A nanobody on a phage protein: reading an interface one mutant at a time

The most distinctive residue of this site is a valine on a target helix, a small greasy spot touched by two of the nanobody's binding loops at once. Small alanines and glycines lie near it, and arginines and a lysine surround them. A binder here has to cover a snug hydrophobic patch while coming to terms with a good deal of positive charge. The target is a phage protein from Enterobacterales, possibly one domain of a longer chain.

Target sequence: MGEIKTKRESRRLSSTLIDTGLELVAKRSEIEGVSKDTAKRHAAAIRGVVHALGGTRSRVIKPGSWVALYARSDSTSTVISNMKFAAVIFEWAGCQQYEDSKFYSDIAIAIRTALAVRG

Starting nanobody: QVQLVESGGGLVQAGGSLRLSCAASGSIGSILLMGWYRQAPGKQRELVATIDDDGVTYYADSVKGRFTISRDNAKNTVYLQMNSLKPEDTAVYYCRHYVLINNLVKQYWGQGTQVTVSS

Predicted starting complex, target first:
Amino acid sequence: MGEIKTKRESRRLSSTLIDTGLELVAKRSEIEGVSKDTAKRHAAAIRGVVHALGGTRSRVIKPGSWVALYARSDSTSTVISNMKFAAVIFEWAGCQQYEDSKFYSDIAIAIRTALAVRG
Amino acid sequence: QVQLVESGGGLVQAGGSLRLSCAASGSIGSILLMGWYRQAPGKQRELVATIDDDGVTYYADSVKGRFTISRDNAKNTVYLQMNSLKPEDTAVYYCRHYVLINNLVKQYWGQGTQVTVSS
Repeated sequence: MGEIKTKRESRRLSSTLIDTGLELVAKRSEIEGVSKDTAKRHAAAIRGVVHALGGTRSRVIKPGSWVALYARSDSTSTVISNMKFAAVIFEWAGCQQYEDSKFYSDIAIAIRTALAVRG
Repeated sequence: QVQLVESGGGLVQAGGSLRLSCAASGSIGSILLMGWYRQAPGKQRELVATIDDDGVTYYADSVKGRFTISRDNAKNTVYLQMNSLKPEDTAVYYCRHYVLINNLVKQYWGQGTQVTVSS
């Protein structure tokens, strides 16, 4: 697996998380053979949820931030769908040999925890 | 089981202030998000304000600058300070918590407290 970002940038990714997410979508599409149409949908999902969340590293790994996102949204089903796609991308990235693989795994865990809703 | 108890509602003149409190009790897991909603007669319930476990807040445009949400984590209590009240703020105010219990996000509502703003 190639490096997706420089080591210094990966530690301070909060302001560029959208760009990183989009690069991960493209890398996953290339490696796993995902169609361009599916990759466009995943890219849109990343833009939608990360933009609304603010993109800081400390916020994206906390389930409460993701709960706040869908709790305040006008279109809860769209936000939840976008969160599911984002979780797929970051979960995949957490299984790669990237320097920030633990960070990506932590994001996916936070999203899936927020989505594990009863009642 | 989590129970939410609101207090602090009442009748106030326009331009006045009220402070709502919502205390959580019972077997509480991690509180991910706390918030206030309101429902005016003949209207749908609307989000007023939220505060997450990092203290990051959100406000509806209609209350921004006049209302302040805050919390006391030691007491599992969320507050809504309502200043410069208007007749349009008249509603039943509901406390809502999102709580992580056994890796599931559960939602709890209080019974509501009436706020009436007279002109």

Every structure and every effect below is computed: a structure prediction model's own judgment of the interface decides each outcome, and nothing has been measured in a lab.

The central valine is target Val67. In the starting design, Leu33 in CDR1 covers it together with target Ala68, while Tyr98 and Val105 in CDR3 reach it from another side. Leu32, also in CDR1, touches target Gly64. In CDR2, Asp54 forms a salt bridge with target Lys62, Val56 rests against target Arg59, and Tyr58 lies against target Arg72, as does the framework residue Leu47. Further along CDR3, Leu100 meets target Thr113 and Leu104 covers target Ala116 and Arg118. Each mutant below carries two mutations and is compared with the best design so far.

The first mutant has phenylalanine in place of Tyr98 and isoleucine in place of Leu104, both in CDR3. Predicted affinity is essentially unchanged, so the best design so far stays as it was. Phe98 keeps the contacts of Tyr98 with target Val67 and Ala71 and adds target Tyr70, whereas Ile104 keeps target Arg118 but lets go of target Ala116. The small gain and the small loss may simply offset each other.

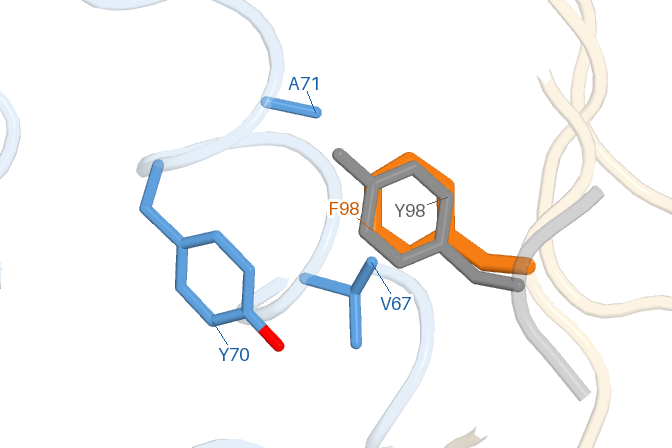
Phenylalanine in place of Tyr98, with target residues Val67, Tyr70 and Ala71; the old side chain is gray, the new one orange and the target blue. These views use one predicted model apiece and draw its polar contacts as dashes; some don't hold up in repeat predictions, and the text doesn't count them.

Next come aspartate in place of Tyr58 in CDR2 and glutamine in place of Leu104. The pair is disfavored by the calculation and is not carried forward. Asp58 gains a salt bridge with target Arg72, and Gln104 gains a hydrogen bond to target Arg118 while losing target Ala116. New polar bonds do not guarantee a better prediction; one possible reason is that both mutations give up greasy surface.

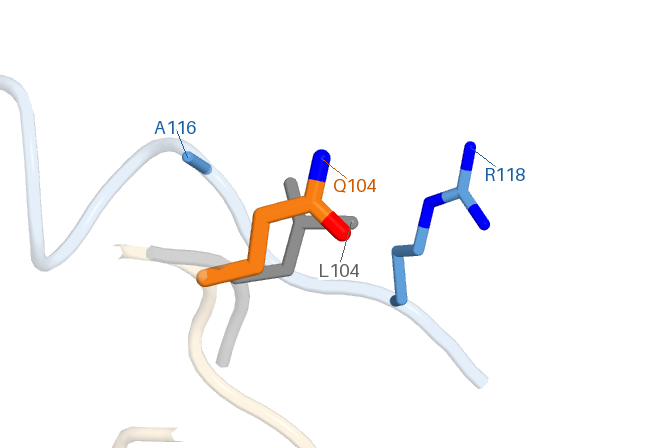
Glutamine in place of Leu104, near target Ala116 and Arg118.

The next mutant puts aspartate in place of Leu33 and phenylalanine in place of Tyr98. It is predicted to bind far more weakly, and the model no longer places the binder with confidence, so there are no new contacts to read. Leu33 had been covering target Val67 and Ala68. Phe98 was tolerated in the first mutant, which points to Asp33: a charged side chain is likely a poor match for a greasy patch.

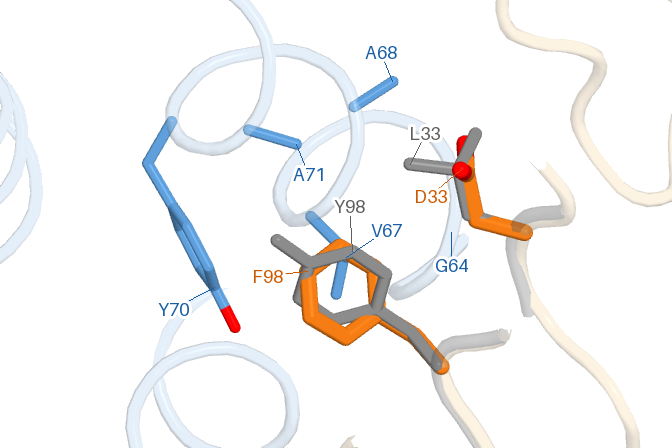
Aspartate in place of Leu33 and phenylalanine in place of Tyr98, laid onto the earlier design's pose beside target Val67, Ala68 and Ala71.

Two neighbors in CDR3 change next, with valine in place of Leu104 and tyrosine in place of Val105. Predicted affinity falls sharply, and again no trustworthy pose emerges. Val105 had been nestled against target Val67, Ala114 and Val117, with its backbone hydrogen bonded to the backbone of target Ala116. A large aromatic ring may not fit where a small valine did, though this pair alone cannot separate the two mutations.

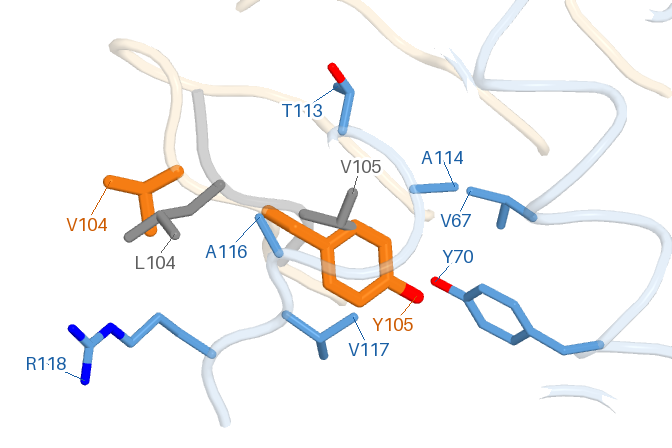
Tyrosine in place of Val105 and valine in place of Leu104, laid onto the earlier design's pose near target Val67, Ala116 and Arg118.

Attention returns to CDR1 and CDR2, with valine in place of Leu33 and tyrosine in place of Val56. The pair is favored by the calculation and becomes the best design so far. Val33 still covers target Val67 and Ala68, and Tyr56 still rests against target Arg59. Elsewhere, the side chain of Tyr37 now hydrogen bonds to the backbone of target Ala71, and Tyr98 reaches target Tyr70. A slimmer residue at 33 may let the binder settle closer, but the two mutations are not separated here.

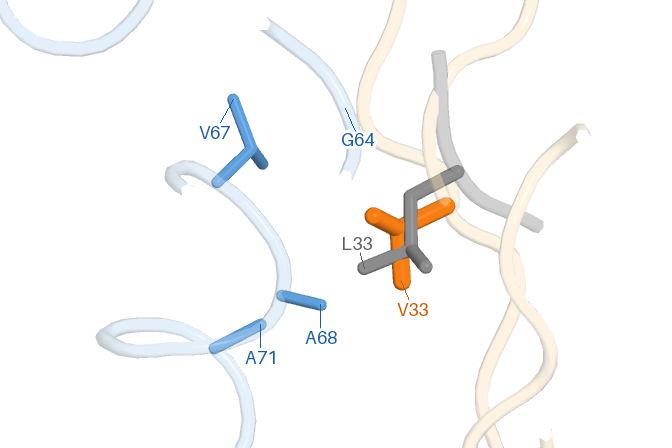
Valine in place of Leu33, beside target Val67 and Ala68.

From there, one mutant has tyrosine in place of Val33 and glutamate in place of Tyr56. It is predicted to bind more weakly, so the best design so far stands. Tyr33 touches target Val67, Ala68 and also Ala71, and Glu56 adds a salt bridge with target Arg59. Yet Leu32 moves off target Gly64 onto Pro63 and Val67, and Val105 loses target Val67. The bulk of Tyr33 may be pushing its neighbors aside.

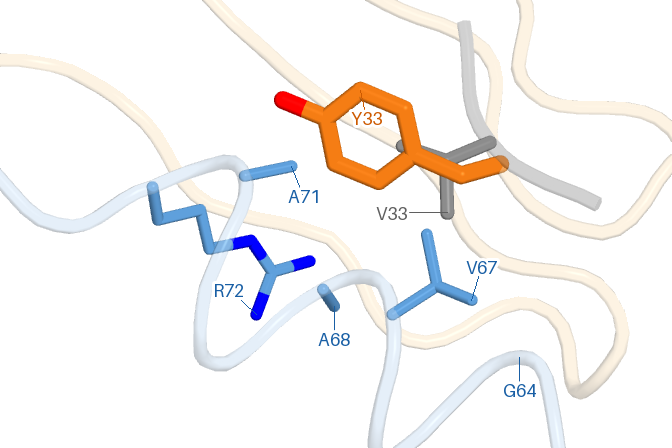
Tyrosine in place of Val33, beside target Val67, Ala68 and Ala71.

The next mutant restores valine in place of Tyr56 and sets isoleucine in place of Val99 in CDR3. The calculation sees almost no difference, and neither mutation is kept. Val56 still rests against target Arg59, and residue 99 has no steady contact with the target before or after. Since losing Tyr56 costs little here, the earlier gain may owe more to Val33, though that remains an inference.

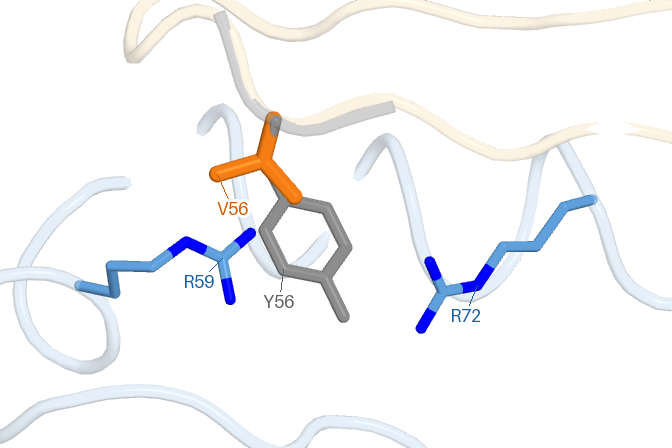
Valine in place of Tyr56, near target Arg59.

Aspartate in place of Tyr58 returns, now joined by asparagine in place of Leu100 in CDR3. The pair is computed to be strongly unfavorable and is dropped. Asp58 again forms its salt bridge with target Arg72, but Asn100 loses the contact Leu100 had with target Thr113. Trading greasy side chains for polar ones at both places may cost more than the new charge pair returns.

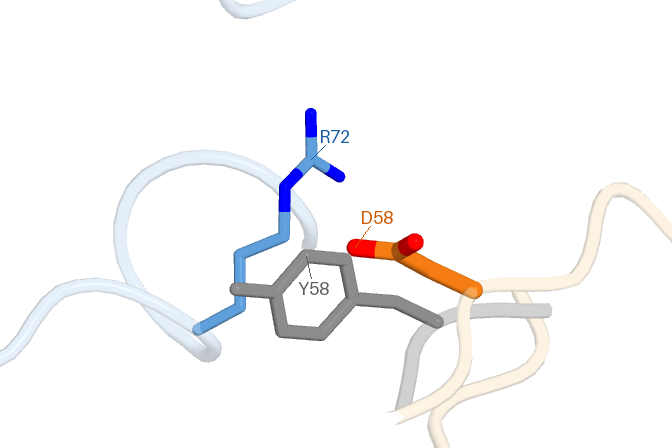
Aspartate in place of Tyr58, near target Arg72.

Valine in place of Leu32 and histidine in place of Asp53 come next, in CDR1 and CDR2. Predicted affinity barely moves, and the best design so far is retained. Val32 keeps target Gly64 and adds target Val67. His53 touches target Lys62 and Gly64, and its side chain hydrogen bonds to the backbone of target Ser65, where Asp53 had only a faint contact with target Gly64. The contacts look richer, and they do not explain why the prediction fails to improve.

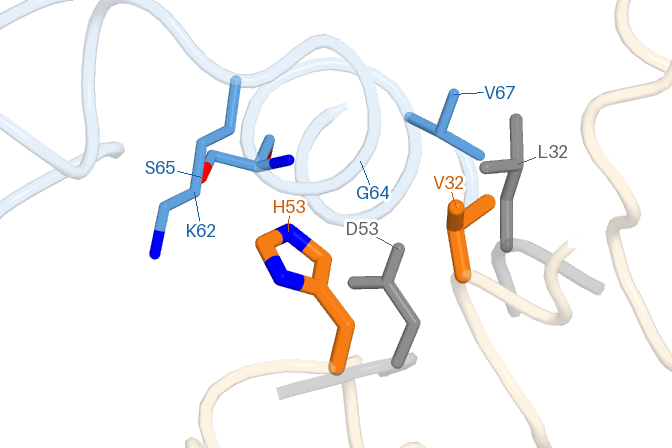
Valine in place of Leu32 and histidine in place of Asp53, near target Lys62, Gly64, Ser65 and Val67.

The following mutant brings back isoleucine in place of Leu104 and adds tyrosine in place of Lys106, also in CDR3. Predicted affinity rises, and this is now the best design so far. Ile104 gives up target Ala116 but keeps target Arg118. Lys106 had no steady contact, while Tyr106 lies against target Arg118. Replacing a positive charge near an arginine with an aromatic ring is plausible chemistry, and since isoleucine made little difference in the first mutant, Tyr106 is the likelier source of the gain.

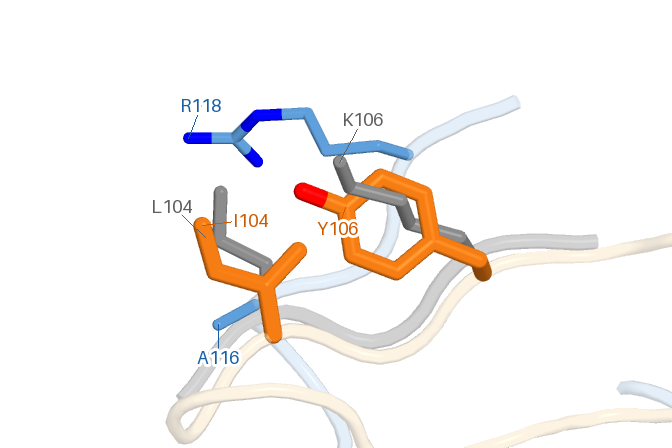
Isoleucine in place of Leu104 and tyrosine in place of Lys106, near target Arg118.

Tyrosine in place of Leu32 is then paired with serine in place of Tyr56. The result is predicted to bind much more weakly and goes no further. Tyr32 covers target Pro63, Gly64 and also Val67, and Ser56 swaps packing for a hydrogen bond to target Arg59. Leu100, however, loses target Thr113. These contacts do not account for so large a fall.

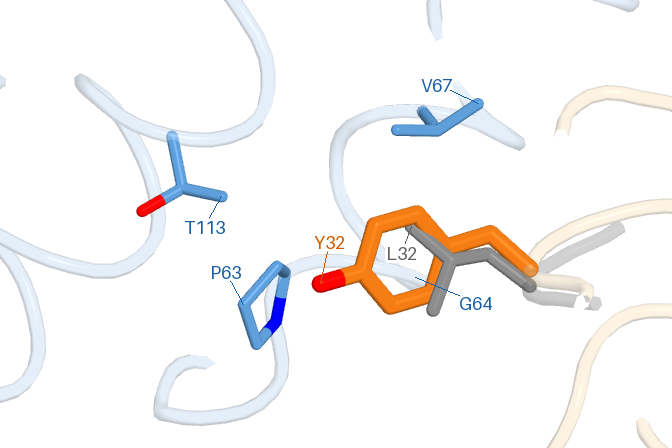
Tyrosine in place of Leu32, near target Pro63, Gly64 and Val67.

Next, alanine takes the place of Val33 and phenylalanine the place of Tyr98. The pair is computed to be favorable and becomes the best design so far. Ala33 still touches target Val67 and Ala68, and Phe98 keeps target Val67, Tyr70 and Ala71 while adding target Val117. This happens even though Leu32 loses target Gly64, Leu100 loses target Thr113, and Asp54 loses a salt bridge with target Arg59. A smaller residue at 33 may let the aromatic ring at 98 sit more snugly, but the two act together here.

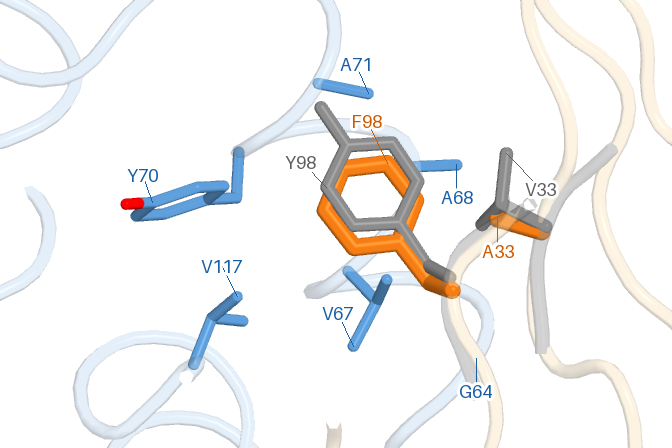
Alanine in place of Val33 and phenylalanine in place of Tyr98, near target Val67, Ala68, Tyr70, Ala71 and Val117.

One mutant now reverses part of that, with tyrosine in place of Phe98 and valine in place of Tyr56. It is disfavored by the calculation and set aside. Tyr98 touches the same four target residues as Phe98, while Val56 keeps target Arg59 but loses target Gly54 and Gly55, which Tyr56 now also covers. The extra hydroxyl at 98 may be unwelcome among greasy neighbors, but the lost contacts at 56 could equally contribute.

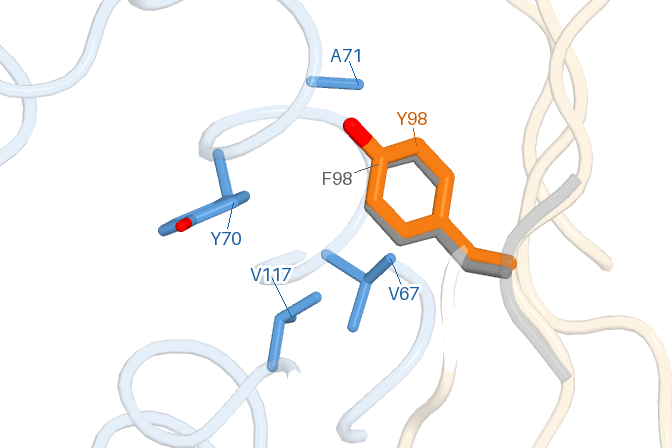
Tyrosine in place of Phe98, near target Val67, Tyr70, Ala71 and Val117.

Isoleucine in place of Asp52 and tryptophan in place of Tyr56 both fall in CDR2. Predicted affinity drops, so neither is adopted. Asp52 had a salt bridge with target Arg59, while Ile52 only grazes target Gly64, Ser65 and Ala68. Trp56 moves from target Gly54 and Gly55 to Leu53, still touching Arg59. Ala33 also loses target Val67 and Ala68. Removing a negative charge that faces an arginine is a likely part of the cost.

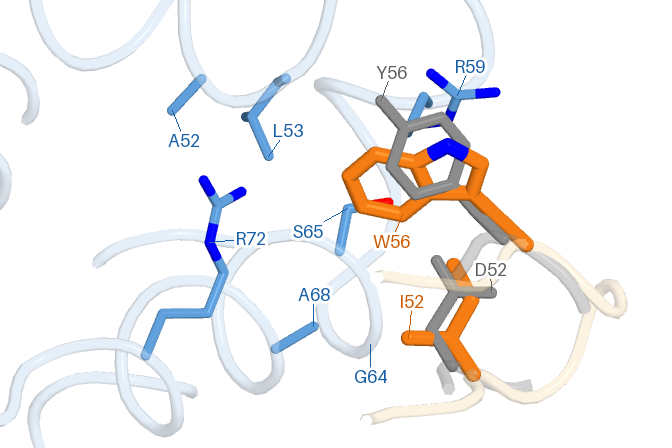
Tryptophan in place of Tyr56 and isoleucine in place of Asp52, near target Leu53, Arg59, Gly64 and Ala68.

CDR2 changes again, with tyrosine in place of Asp53 and asparagine in place of Tyr56. This mutant is predicted to bind more weakly, and the best design so far is kept. Tyr53 gains target Lys62, Gly64 and a hydrogen bond to Ser65, but Asn56 retains only target Arg59, and Asp54 no longer lies against target Lys62. Asparagine is smaller than tyrosine and covers less, which may outweigh the gains at 53.

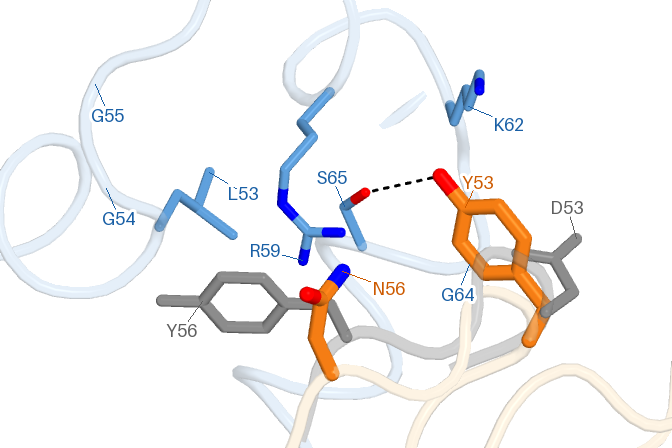
Asparagine in place of Tyr56 and tyrosine in place of Asp53, near target Gly54, Gly55, Arg59, Lys62 and Ser65.

Histidine in place of Tyr56 comes with valine in place of Ile104. The calculation rates the pair about level with the best design so far, which does not change. His56 keeps target Arg59 without the two glycines, and Val104 keeps target Arg118. Histidine is still a flat aromatic ring, which may be why little is lost.

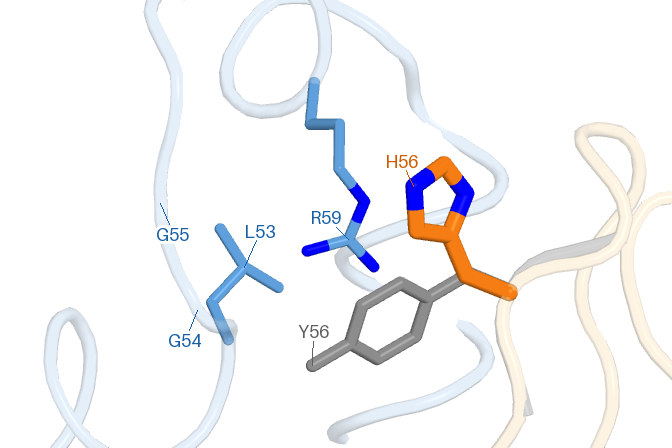
Histidine in place of Tyr56, near target Gly54, Gly55 and Arg59.

Another mutant keeps that valine in place of Ile104 and sets glycine in place of Asp54. Again the prediction is nearly level, and nothing is carried forward. Val104 still touches target Arg118, but Gly54 has no side chain to reach target Lys62, so both the packing and the salt bridge there disappear. That bridge may lie at an exposed edge where it contributes little.

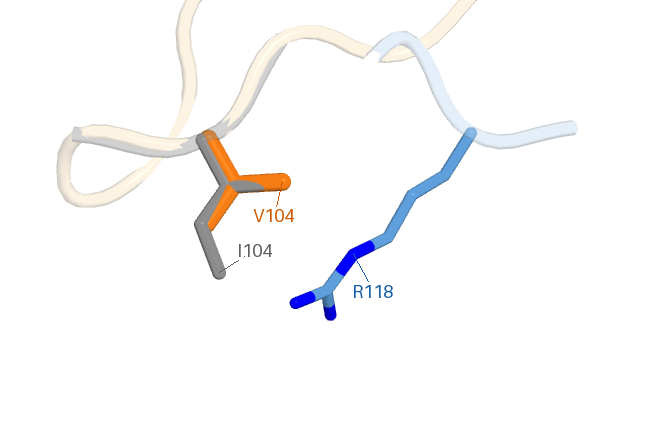
Valine in place of Ile104, near target Arg118.

The best design overall is therefore the one holding alanine at 33, tyrosine at 56, phenylalanine at 98, isoleucine at 104 and tyrosine at 106. It is predicted to bind far more tightly than the starting nanobody, with a confidently modelled interface.

Final nanobody: QVQLVESGGGLVQAGGSLRLSCAASGSIGSILAMGWYRQAPGKQRELVATIDDDGYTYYADSVKGRFTISRDNAKNTVYLQMNSLKPEDTAVYYCRHFVLINNIVYQYWGQGTQVTVSS

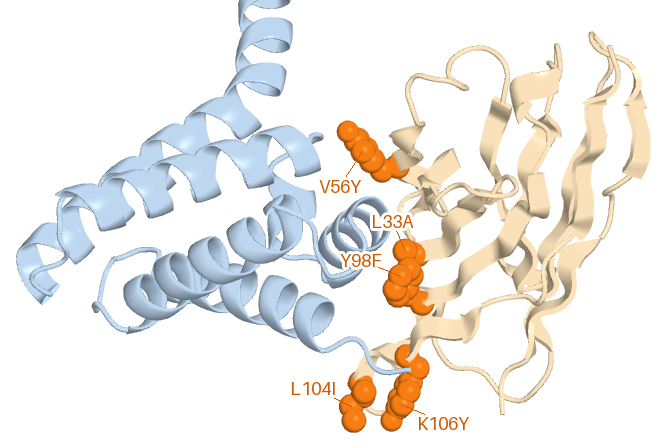
The whole final complex, with the target in pale blue, the binder in pale orange, and the side chains that differ from the start as orange spheres.

What does this target want from a binder? Around target Val67 and Ala68, the predictions favor a small, greasy residue at binder position 33: valine and then alanine appear in improved designs, while tyrosine and especially aspartate appear in weaker ones. Position 98 wants an aromatic ring against target Val67, Tyr70, Ala71 and Val117, with phenylalanine probably preferred to tyrosine once alanine sits at 33. Position 105 is best left as valine, since the one mutant with tyrosine there collapses; valine at 104 is tolerated in two later mutants, which makes Tyr105 the prime suspect.

Near target Arg118, position 104 accepts leucine, isoleucine or valine, while glutamine appears only in a weaker pair. Tyrosine at 106 is a promising partner for the same arginine. Near target Arg59, the predictions favor keeping Asp52 for its salt bridge and an aromatic ring such as tyrosine or histidine at 56. Valine at 56 gives mixed results, and glutamate, serine, asparagine and tryptophan all appear in weaker pairs. Tyr58 is worth keeping against target Arg72, since both mutants with aspartate there lose predicted affinity despite a new salt bridge. Asp54 looks dispensable, its bond to target Lys62 notwithstanding.

The main things to avoid are charge or bulk against the small greasy patch, and the assumption that every added hydrogen bond or salt bridge helps. Because the mutations came in pairs, these preferences remain computed tendencies rather than settled rules.